Substitutions in a nanobody modelled against a tetratricopeptide repeat-containing protein

The target was a tetratricopeptide repeat-containing protein, possibly a single domain of it.

Target sequence: MTAVSRVLNDIVSLRMSHCRAEQAAGAAQYHLAVQHYRACLEAAECRQDCQAVQFFALKLSGCYEQMGLPEKAAHFRALANVEDLPGLLG

Starting nanobody (VHH) sequence: QVQLQESGGGLVQPGGSLRLSCAASGRIFSLSLLGWFRQAPGKGREFVASISGNGGSTDYTDSVKGRFTISRDNAKNTMYLQMNNLKPEDTATYYCARRPLTHYGRGSEDYAHWGQGTQVTVSS

This is the structural model for those sequences.
Amino acid sequence: MTAVSRVLNDIVSLRMSHCRAEQAAGAAQYHLAVQHYRACLEAAECRQDCQAVQFFALKLSGCYEQMGLPEKAAHFRALANVEDLPGLLG
Amino acid sequence: QVQLQESGGGLVQPGGSLRLSCAASGRIFSLSLLGWFRQAPGKGREFVASISGNGGSTDYTDSVKGRFTISRDNAKNTMYLQMNNLKPEDTATYYCARRPLTHYGRGSEDYAHWGQGTQVTVSS
């Protein structure tokens, strides 16, 4: 497997996971939505795409709020905070 | 593939100090939280300390608070653990690892890209 092949797989995997997350969240299936949004976040992190990290972290936070999991929701809300992300880019 | 490599371990007397380094070979994800774990013979890997990608958030297990300081230098792709006032119970193999942004927690199951380890022995 070449580095180019892995990048293409990451992009396709990201788009599929995003679509599945949105479908699950729209159906209030938040336990499924978080599985897919977590895959999206991992792909965004691997690509070092800070805007995508912020976006998927906010989506995760919203899902965890709906699930009644405030510690996890707060964690991902903090990750999405712009002040934290500029420091992560370092 | 990211690989992490620990260094700086050794033999030291009680009360002594050591500074461990964790250097990345290849690319390191500067967005990720990095952590130190330790494993004494016959025991599992125990969380020691973690540091966020920007260095602004640190976490320590209770037994090392006030004695150990974690830091990172993203320009050098290196994380450090300054260990002061070392005790015999600090004797272990020390490992560094990365916690993906998707994970929350202190468990070894939340971490990836483990290094090979560096031995710290505190003995008179």

The site lay on the target's helices and adjoining loops, where charged R38, E42 and E45 accompanied nonpolar L41, V53 and L79. The nanobody approached it mainly through CDR1 and CDR3. Residues were numbered sequentially along each chain, not by an antibody scheme. Nothing was measured in the laboratory: all structures and outcomes were computed predictions. Substitutions were made in the binder, and each design was compared with the parent, meaning the best design up to that point.

Design 1. With the starting parent as the baseline, S to D at position 32 (CDR1) and P to Y at position 100 (CDR3) sharply lowered predicted affinity. Binder S32 had hydrogen-bonded to target E45, which P100 only grazed. The variant could not be placed reliably. Aspartate may have been repelled by E45, and removing proline may have loosened CDR3.

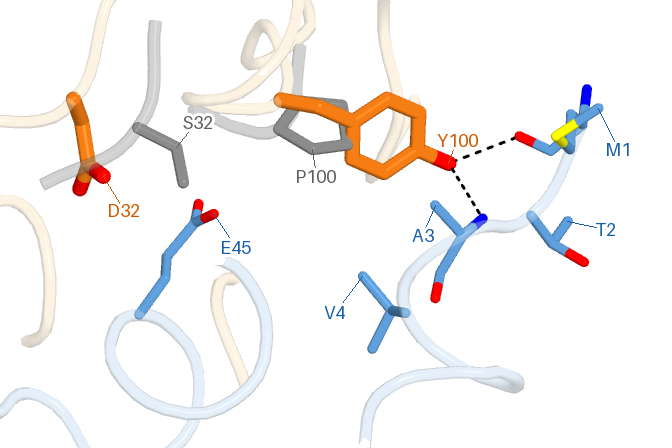
S to D at position 32 and P to Y at position 100 with target E45 and M1 to V4, showing old side chains in gray, new ones in orange and target residues in blue. Only one of the repeated predictions is pictured each time, with dashes for its possible hydrogen bonds; a bond that most other predictions lack is treated as absent in the text.

Design 2. Where I to H at position 28 (CDR1) and N to S at position 54 (CDR2) were made, predicted affinity fell. Both positions had been marginal. Binder H28 now rested against target C46, and S54 hydrogen-bonded to the backbone of target G87. However, binder L31 left target L88, and S32 lost its bond to target E45. The peripheral gains apparently did not repay these losses.

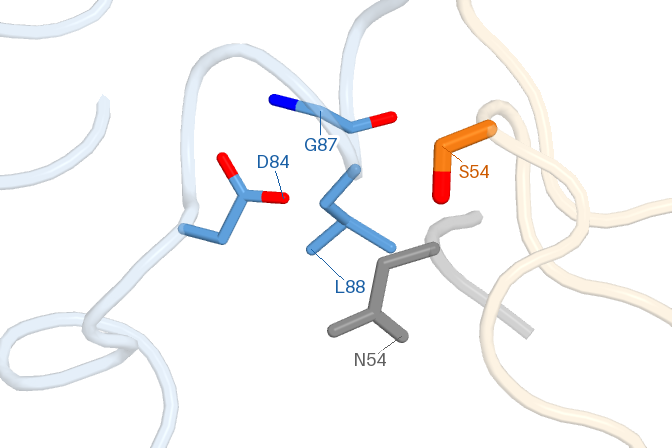
N to S at position 54, with target D84, G87 and L88.

Design 3. The binder was changed by S to W at position 30 (CDR1) and L to N at position 101 (CDR3), and modelled binding was impaired. In a shifted pose, binder W30 reached target C50 and V82 to D84, far more than serine had touched. Binder L101 had lain against target L41, E45, V53 and L79. Asparagine hydrogen-bonded to E45 and H75 but gave up L41 and V53, suggesting that polar bonds were a poor exchange for nonpolar packing.

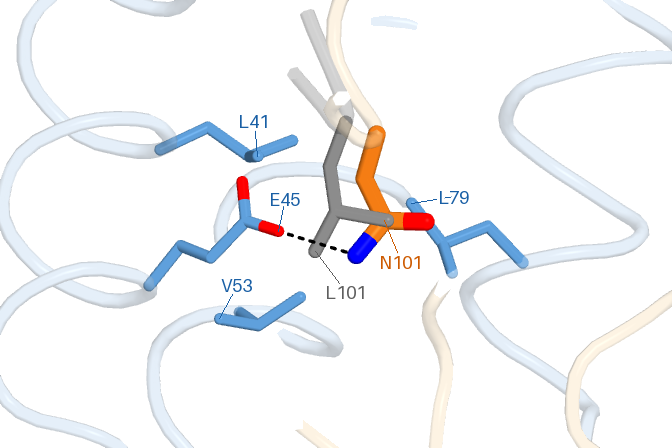
L to N at position 101, with target L41, E45, V53 and L79.

Design 4. The variant with N to I at position 54 and L to D at position 101 was predicted to be a much weaker binder than the parent. No dependable pose emerged. Binder N54 had contributed little contact, whereas aspartate in the place of L101 would have put a negative charge among nonpolar target residues and beside E45, a plausible cause.

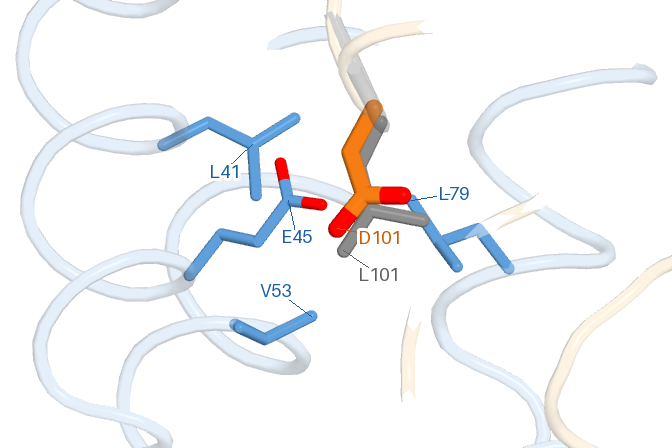
L to D at position 101, laid onto the parent's pose, with target L41, E45, V53 and L79.

Design 5. Under F to P at position 29 and L to F at position 31, both in CDR1, predicted affinity held roughly steady. Binder P29 kept the contact with target C46. F31 retained leucine's partners, target Q48, L88 and L89, and added E45, while binder H103 gained a hydrogen bond to target R38. This pose seemed to tolerate other nonpolar side chains in CDR1. The parent was retained.

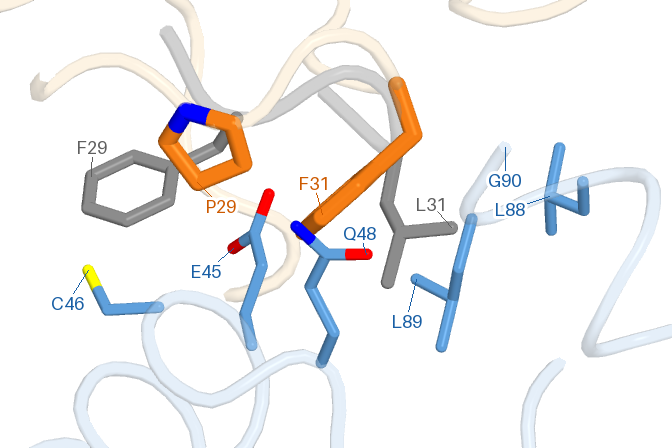
F to P at position 29 and L to F at position 31, with the old binder laid onto the new pose, near target E45, C46, Q48, L88 and L89.

Design 6. For L to Y at position 101 with T to W at position 102, the computed outcome was strongly negative for binding. Binder T102 had fitted against target R38, L41 and E42, with a backbone hydrogen bond to R38. The variant's placement was uncertain. Adjacent aromatic rings may have been too bulky for the space that leucine and threonine had filled.

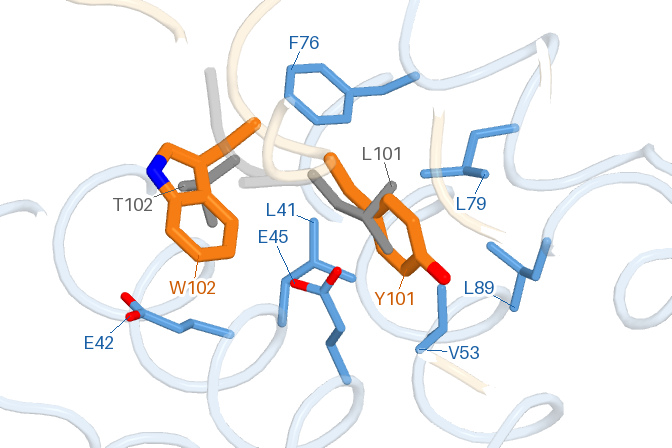
L to Y at position 101 and T to W at position 102, with target L41, E42, E45, V53 and L79.

Design 7. Relative to the parent, L to V at position 31 and S to L at position 32 greatly lowered predicted affinity. No reliable complex was obtained. Valine would have had less reach toward target Q48, L88 and L89, and leucine lacked the hydroxyl with which binder S32 could bond to target E45. Either change could have contributed.

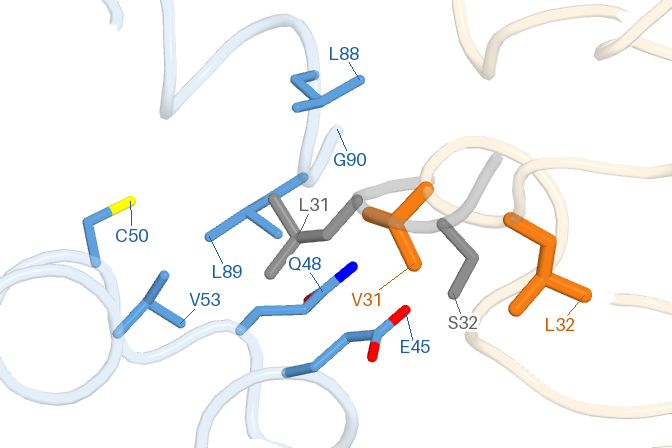
L to V at position 31 and S to L at position 32, with target E45, Q48, L88 and L89.

Design 8. Where S to G at position 30 and Y to P at position 104 (CDR3) were made, expected affinity dropped steeply. Binder S30 had only brushed the target, but Y104 had leaned on target H75. The variant found no trustworthy pose. Proline removed the aromatic ring and may have distorted CDR3, while glycine may have made CDR1 more flexible.

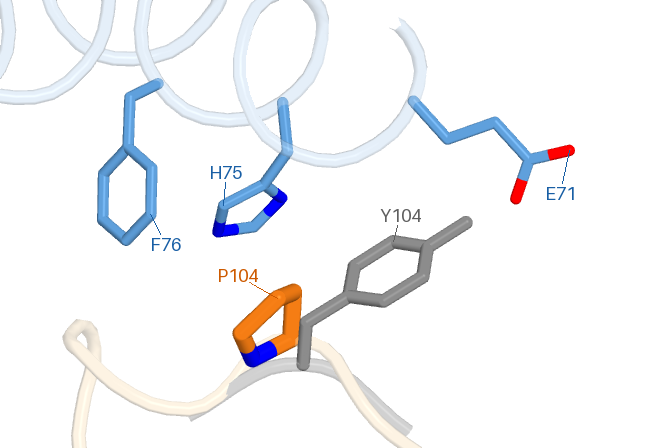
Y to P at position 104, with target E71, H75 and F76.

Design 9. The binder was changed by S to D at position 52 (CDR2) and R to A at position 99 (CDR3), and predicted binding was impaired. Binder D52 acquired a faint contact with target H75, and A99 lost the one arginine had made. The binder also moved, separating S32 from target E45 and L101 from target L79. Despite new contacts from binder N54 and H103, the harm probably came through this displacement.

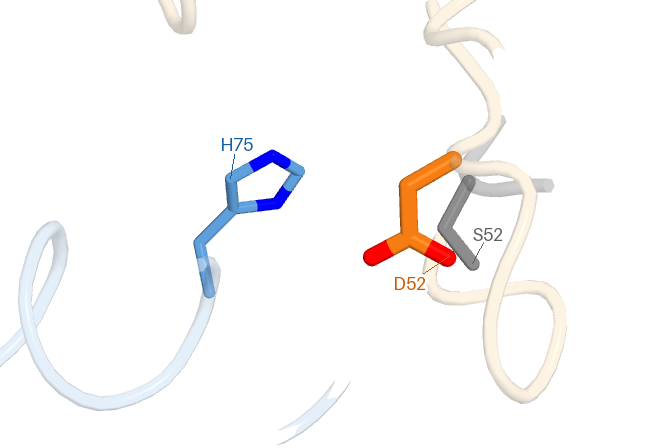
S to D at position 52, with the old binder laid onto the new pose, near target H75.

Design 10. The variant with N to V at position 54 and L to N at position 101 was modelled as a weaker binder than the parent. In an altered pose, binder V54 found nonpolar partners in target A78, L79 and V82. As in design 3, N101 made polar bonds but relinquished target L41 and V53, and binder S32 also lost its bond to target E45. Added CDR2 packing did not appear to compensate.

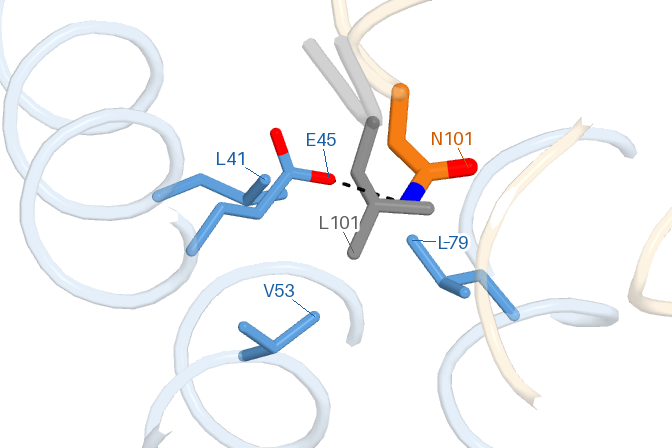
L to N at position 101, with target L41, E45, V53 and L79.

Design 11. Under T to D at position 102 and H to Y at position 103, predicted affinity went down. Binder H103 had only skimmed target R38 and H75, and the variant's pose was unresolved. Although aspartate might have paired with R38, position 102 also faced target L41 and E42, which would be expected to disfavor a negative charge.

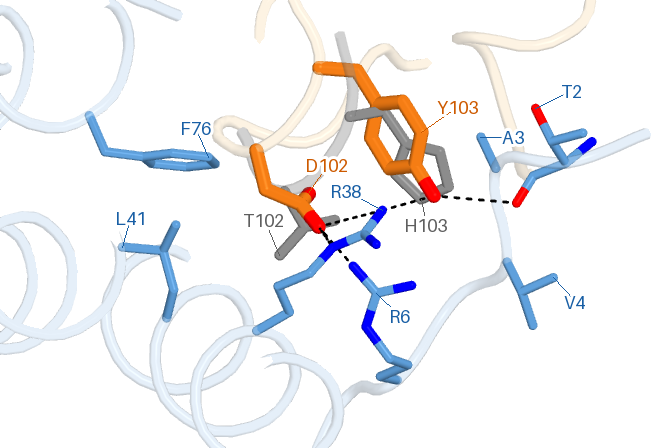
T to D at position 102 and H to Y at position 103, with target R38, L41 and F76.

Design 12. For R to M at position 98 with Y to E at position 104, both in CDR3, the computed outcome was positive for binding. Binder R98 had formed a salt bridge with target E45, whereas methionine made no consistent contact. E104 stayed against target H75 and formed a salt bridge with target K72. The pose changed: the backbone of binder R27 bonded to target Q48, F29 gained target Q48 and C50, and L31 left target L88. The new charge pair or the reseated CDR1 could have explained the gain. This design became the parent.

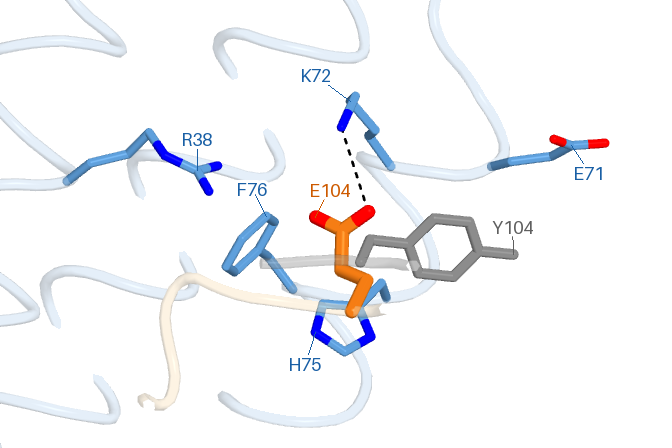
Y to E at position 104, with target R38, E71, K72, H75 and F76.

Design 13. With the new parent as the baseline, F to Y at position 29 and E to Y at position 104 lowered predicted affinity. Binder F29 had been nestled among target E45, Q48, C50 and V53, but tyrosine made no lasting contact, and binder L31 lost V53 as the pose moved. Y104 touched target K72 and H75 without the salt bridge. The added hydroxyl at position 29 may have suited that snug, partly nonpolar patch poorly.

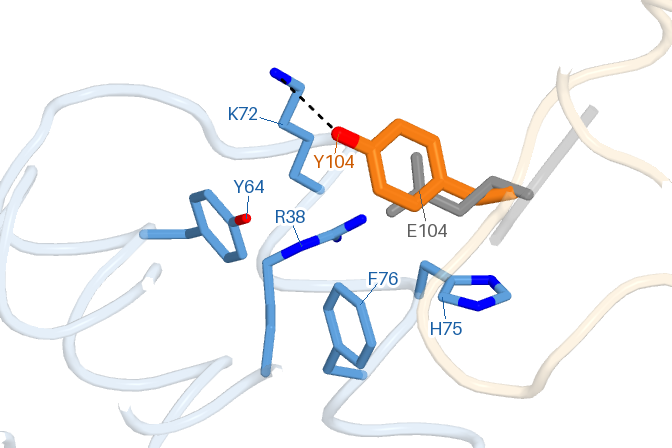
E to Y at position 104, with target R38, Y64, K72, H75 and F76.

Design 14. Where H to E at position 103 and E to Y at position 104 were made, predicted affinity climbed. Binder E103 formed a salt bridge with target R38, which histidine had scarcely reached. Y104 lay against target H75, and the bridge to K72 was gone. That bridge was thus dispensable here, and an acid facing R38 seemed the more useful arrangement. This design became the parent, carrying M98 and E103 with the original Y104 restored.

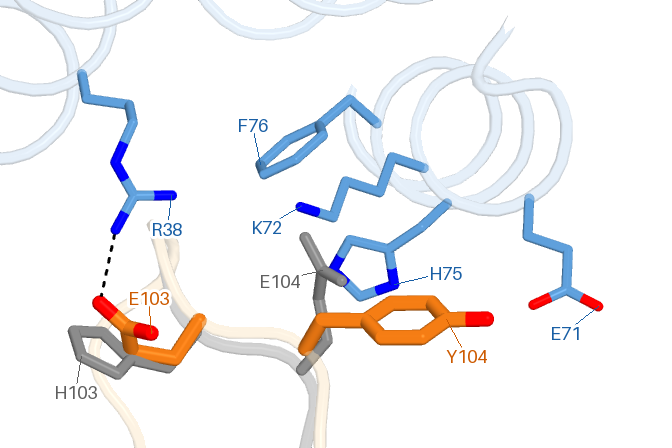
H to E at position 103 and E to Y at position 104, with target R38, K72 and H75.

Design 15. The binder was changed by F to L at position 29 and R to G at position 99, and modelled binding was severely impaired. The variant could not be positioned with confidence. Leucine may have filled the space by target E45, Q48, C50 and V53 less well than a ring. Binder R99 had hardly touched the target, but glycine could have destabilized CDR3.

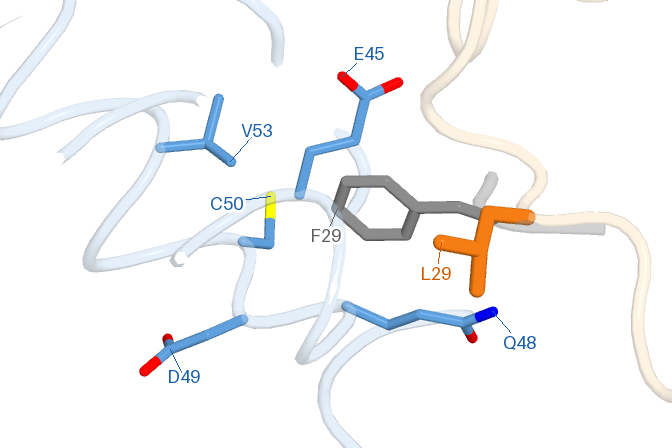
F to L at position 29, laid onto the parent's pose, with target E45, Q48, D49, C50 and V53.

Design 16. The variant with L to I at position 31 and L to F at position 101 was predicted to bind far more weakly than the parent. Binder F101 kept leucine's partners and added a backbone bond to target H75. I31 held target C50 and V53 but exchanged V82 for L85 and L88. The binder shifted, pulling F29 away from target E45, Q48 and C50. Changes in side-chain shape apparently cost packing elsewhere, even with nonpolar character preserved.

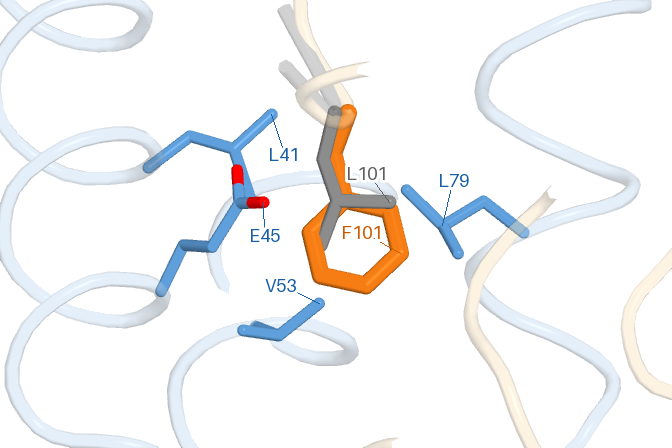
L to F at position 101, with target L41, E45, V53 and L79.

Design 17. Under L to K at position 101 and T to V at position 102, expected affinity went down sharply. No credible pose was found. Lysine would have brought a charge into the nonpolar patch of target L41, V53 and L79, even with E45 nearby. Valine kept threonine's shape beside target R38 and L41 but lacked its hydroxyl, and its share of the effect was unknown.

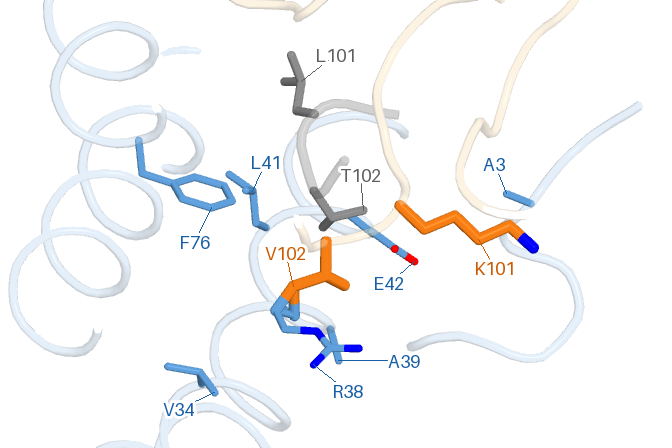
L to K at position 101 and T to V at position 102, with target R38, L41, E42 and F76.

Design 18. For I to N at position 28 with S to H at position 30, the computed outcome was strongly negative for binding. Position 28 remained marginal. Unlike serine, binder H30 engaged the target, hydrogen-bonding to the backbone of E45 and C46 and touching Q48. In the resulting pose, binder R27 lost its bond to Q48, and F29 lost E45 and Q48. The new contacts seemed to displace more valuable ones.

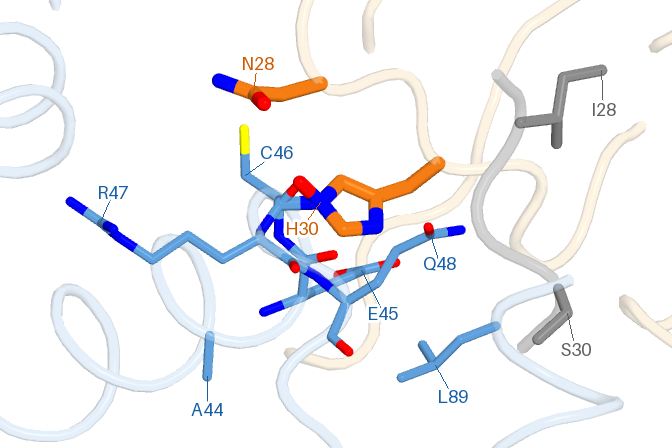
I to N at position 28 and S to H at position 30, with the old binder laid onto the new pose, near target E45, C46 and Q48.

Design 19. Against the parent, L to N at position 31 and L to Y at position 101 greatly lowered predicted affinity. The complex could not be modelled reliably. Binder L31 had covered target C50, V53 and V82, and L101 the adjoining patch around L41 and L79. Both nonpolar surfaces would have received polar groups, with added bulk at position 101.

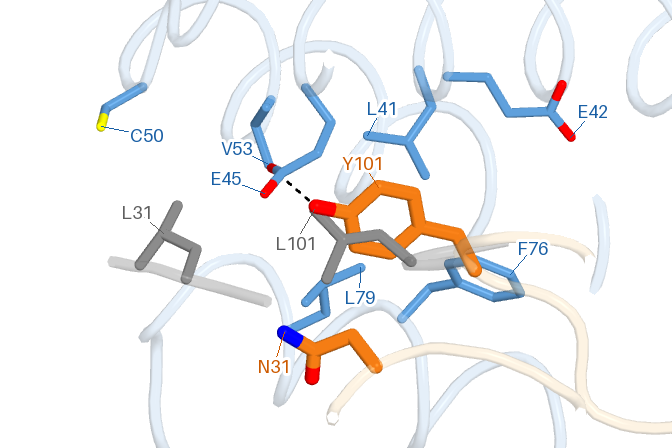
L to N at position 31 and L to Y at position 101, with target L41, E45, C50, V53 and L79.

Design 14 was the best overall. It differed from the start by R to M at position 98 and H to E at position 103, and was predicted to bind far better, although confidence in its modelled interface was moderate.

Final sequence: QVQLQESGGGLVQPGGSLRLSCAASGRIFSLSLLGWFRQAPGKGREFVASISGNGGSTDYTDSVKGRFTISRDNAKNTMYLQMNNLKPEDTATYYCAMRPLTEYGRGSEDYAHWGQGTQVTVSS

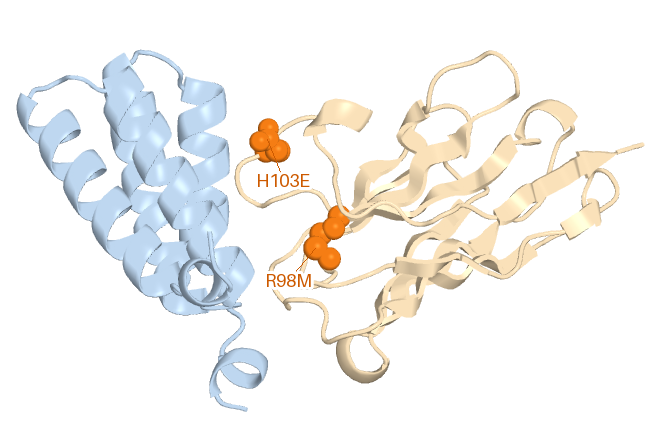
The whole final complex, with the target in pale blue, the binder in pale orange and side chains differing from the start as orange spheres.

Because substitutions came in pairs, individual preferences remained inferences. In CDR3, the predictions favored leucine at position 101 against target L41, E45, V53 and L79, compact threonine at 102 against R38 and L41, glutamate at 103 paired with R38, and tyrosine at 104 on H75. Methionine at 98 accompanied a better pose without consistently touching the target. In CDR1, they favored phenylalanine at 29 and leucine at 31 over target C50 and V53, serine at 32 bonded to E45, and the backbone of R27 bonded to Q48. They disfavored polar, charged or aromatic replacements at 101, bulk or negative charge at 102, loss of the serine at 32, and new contacts from position 30 or CDR2 that came at the expense of established ones.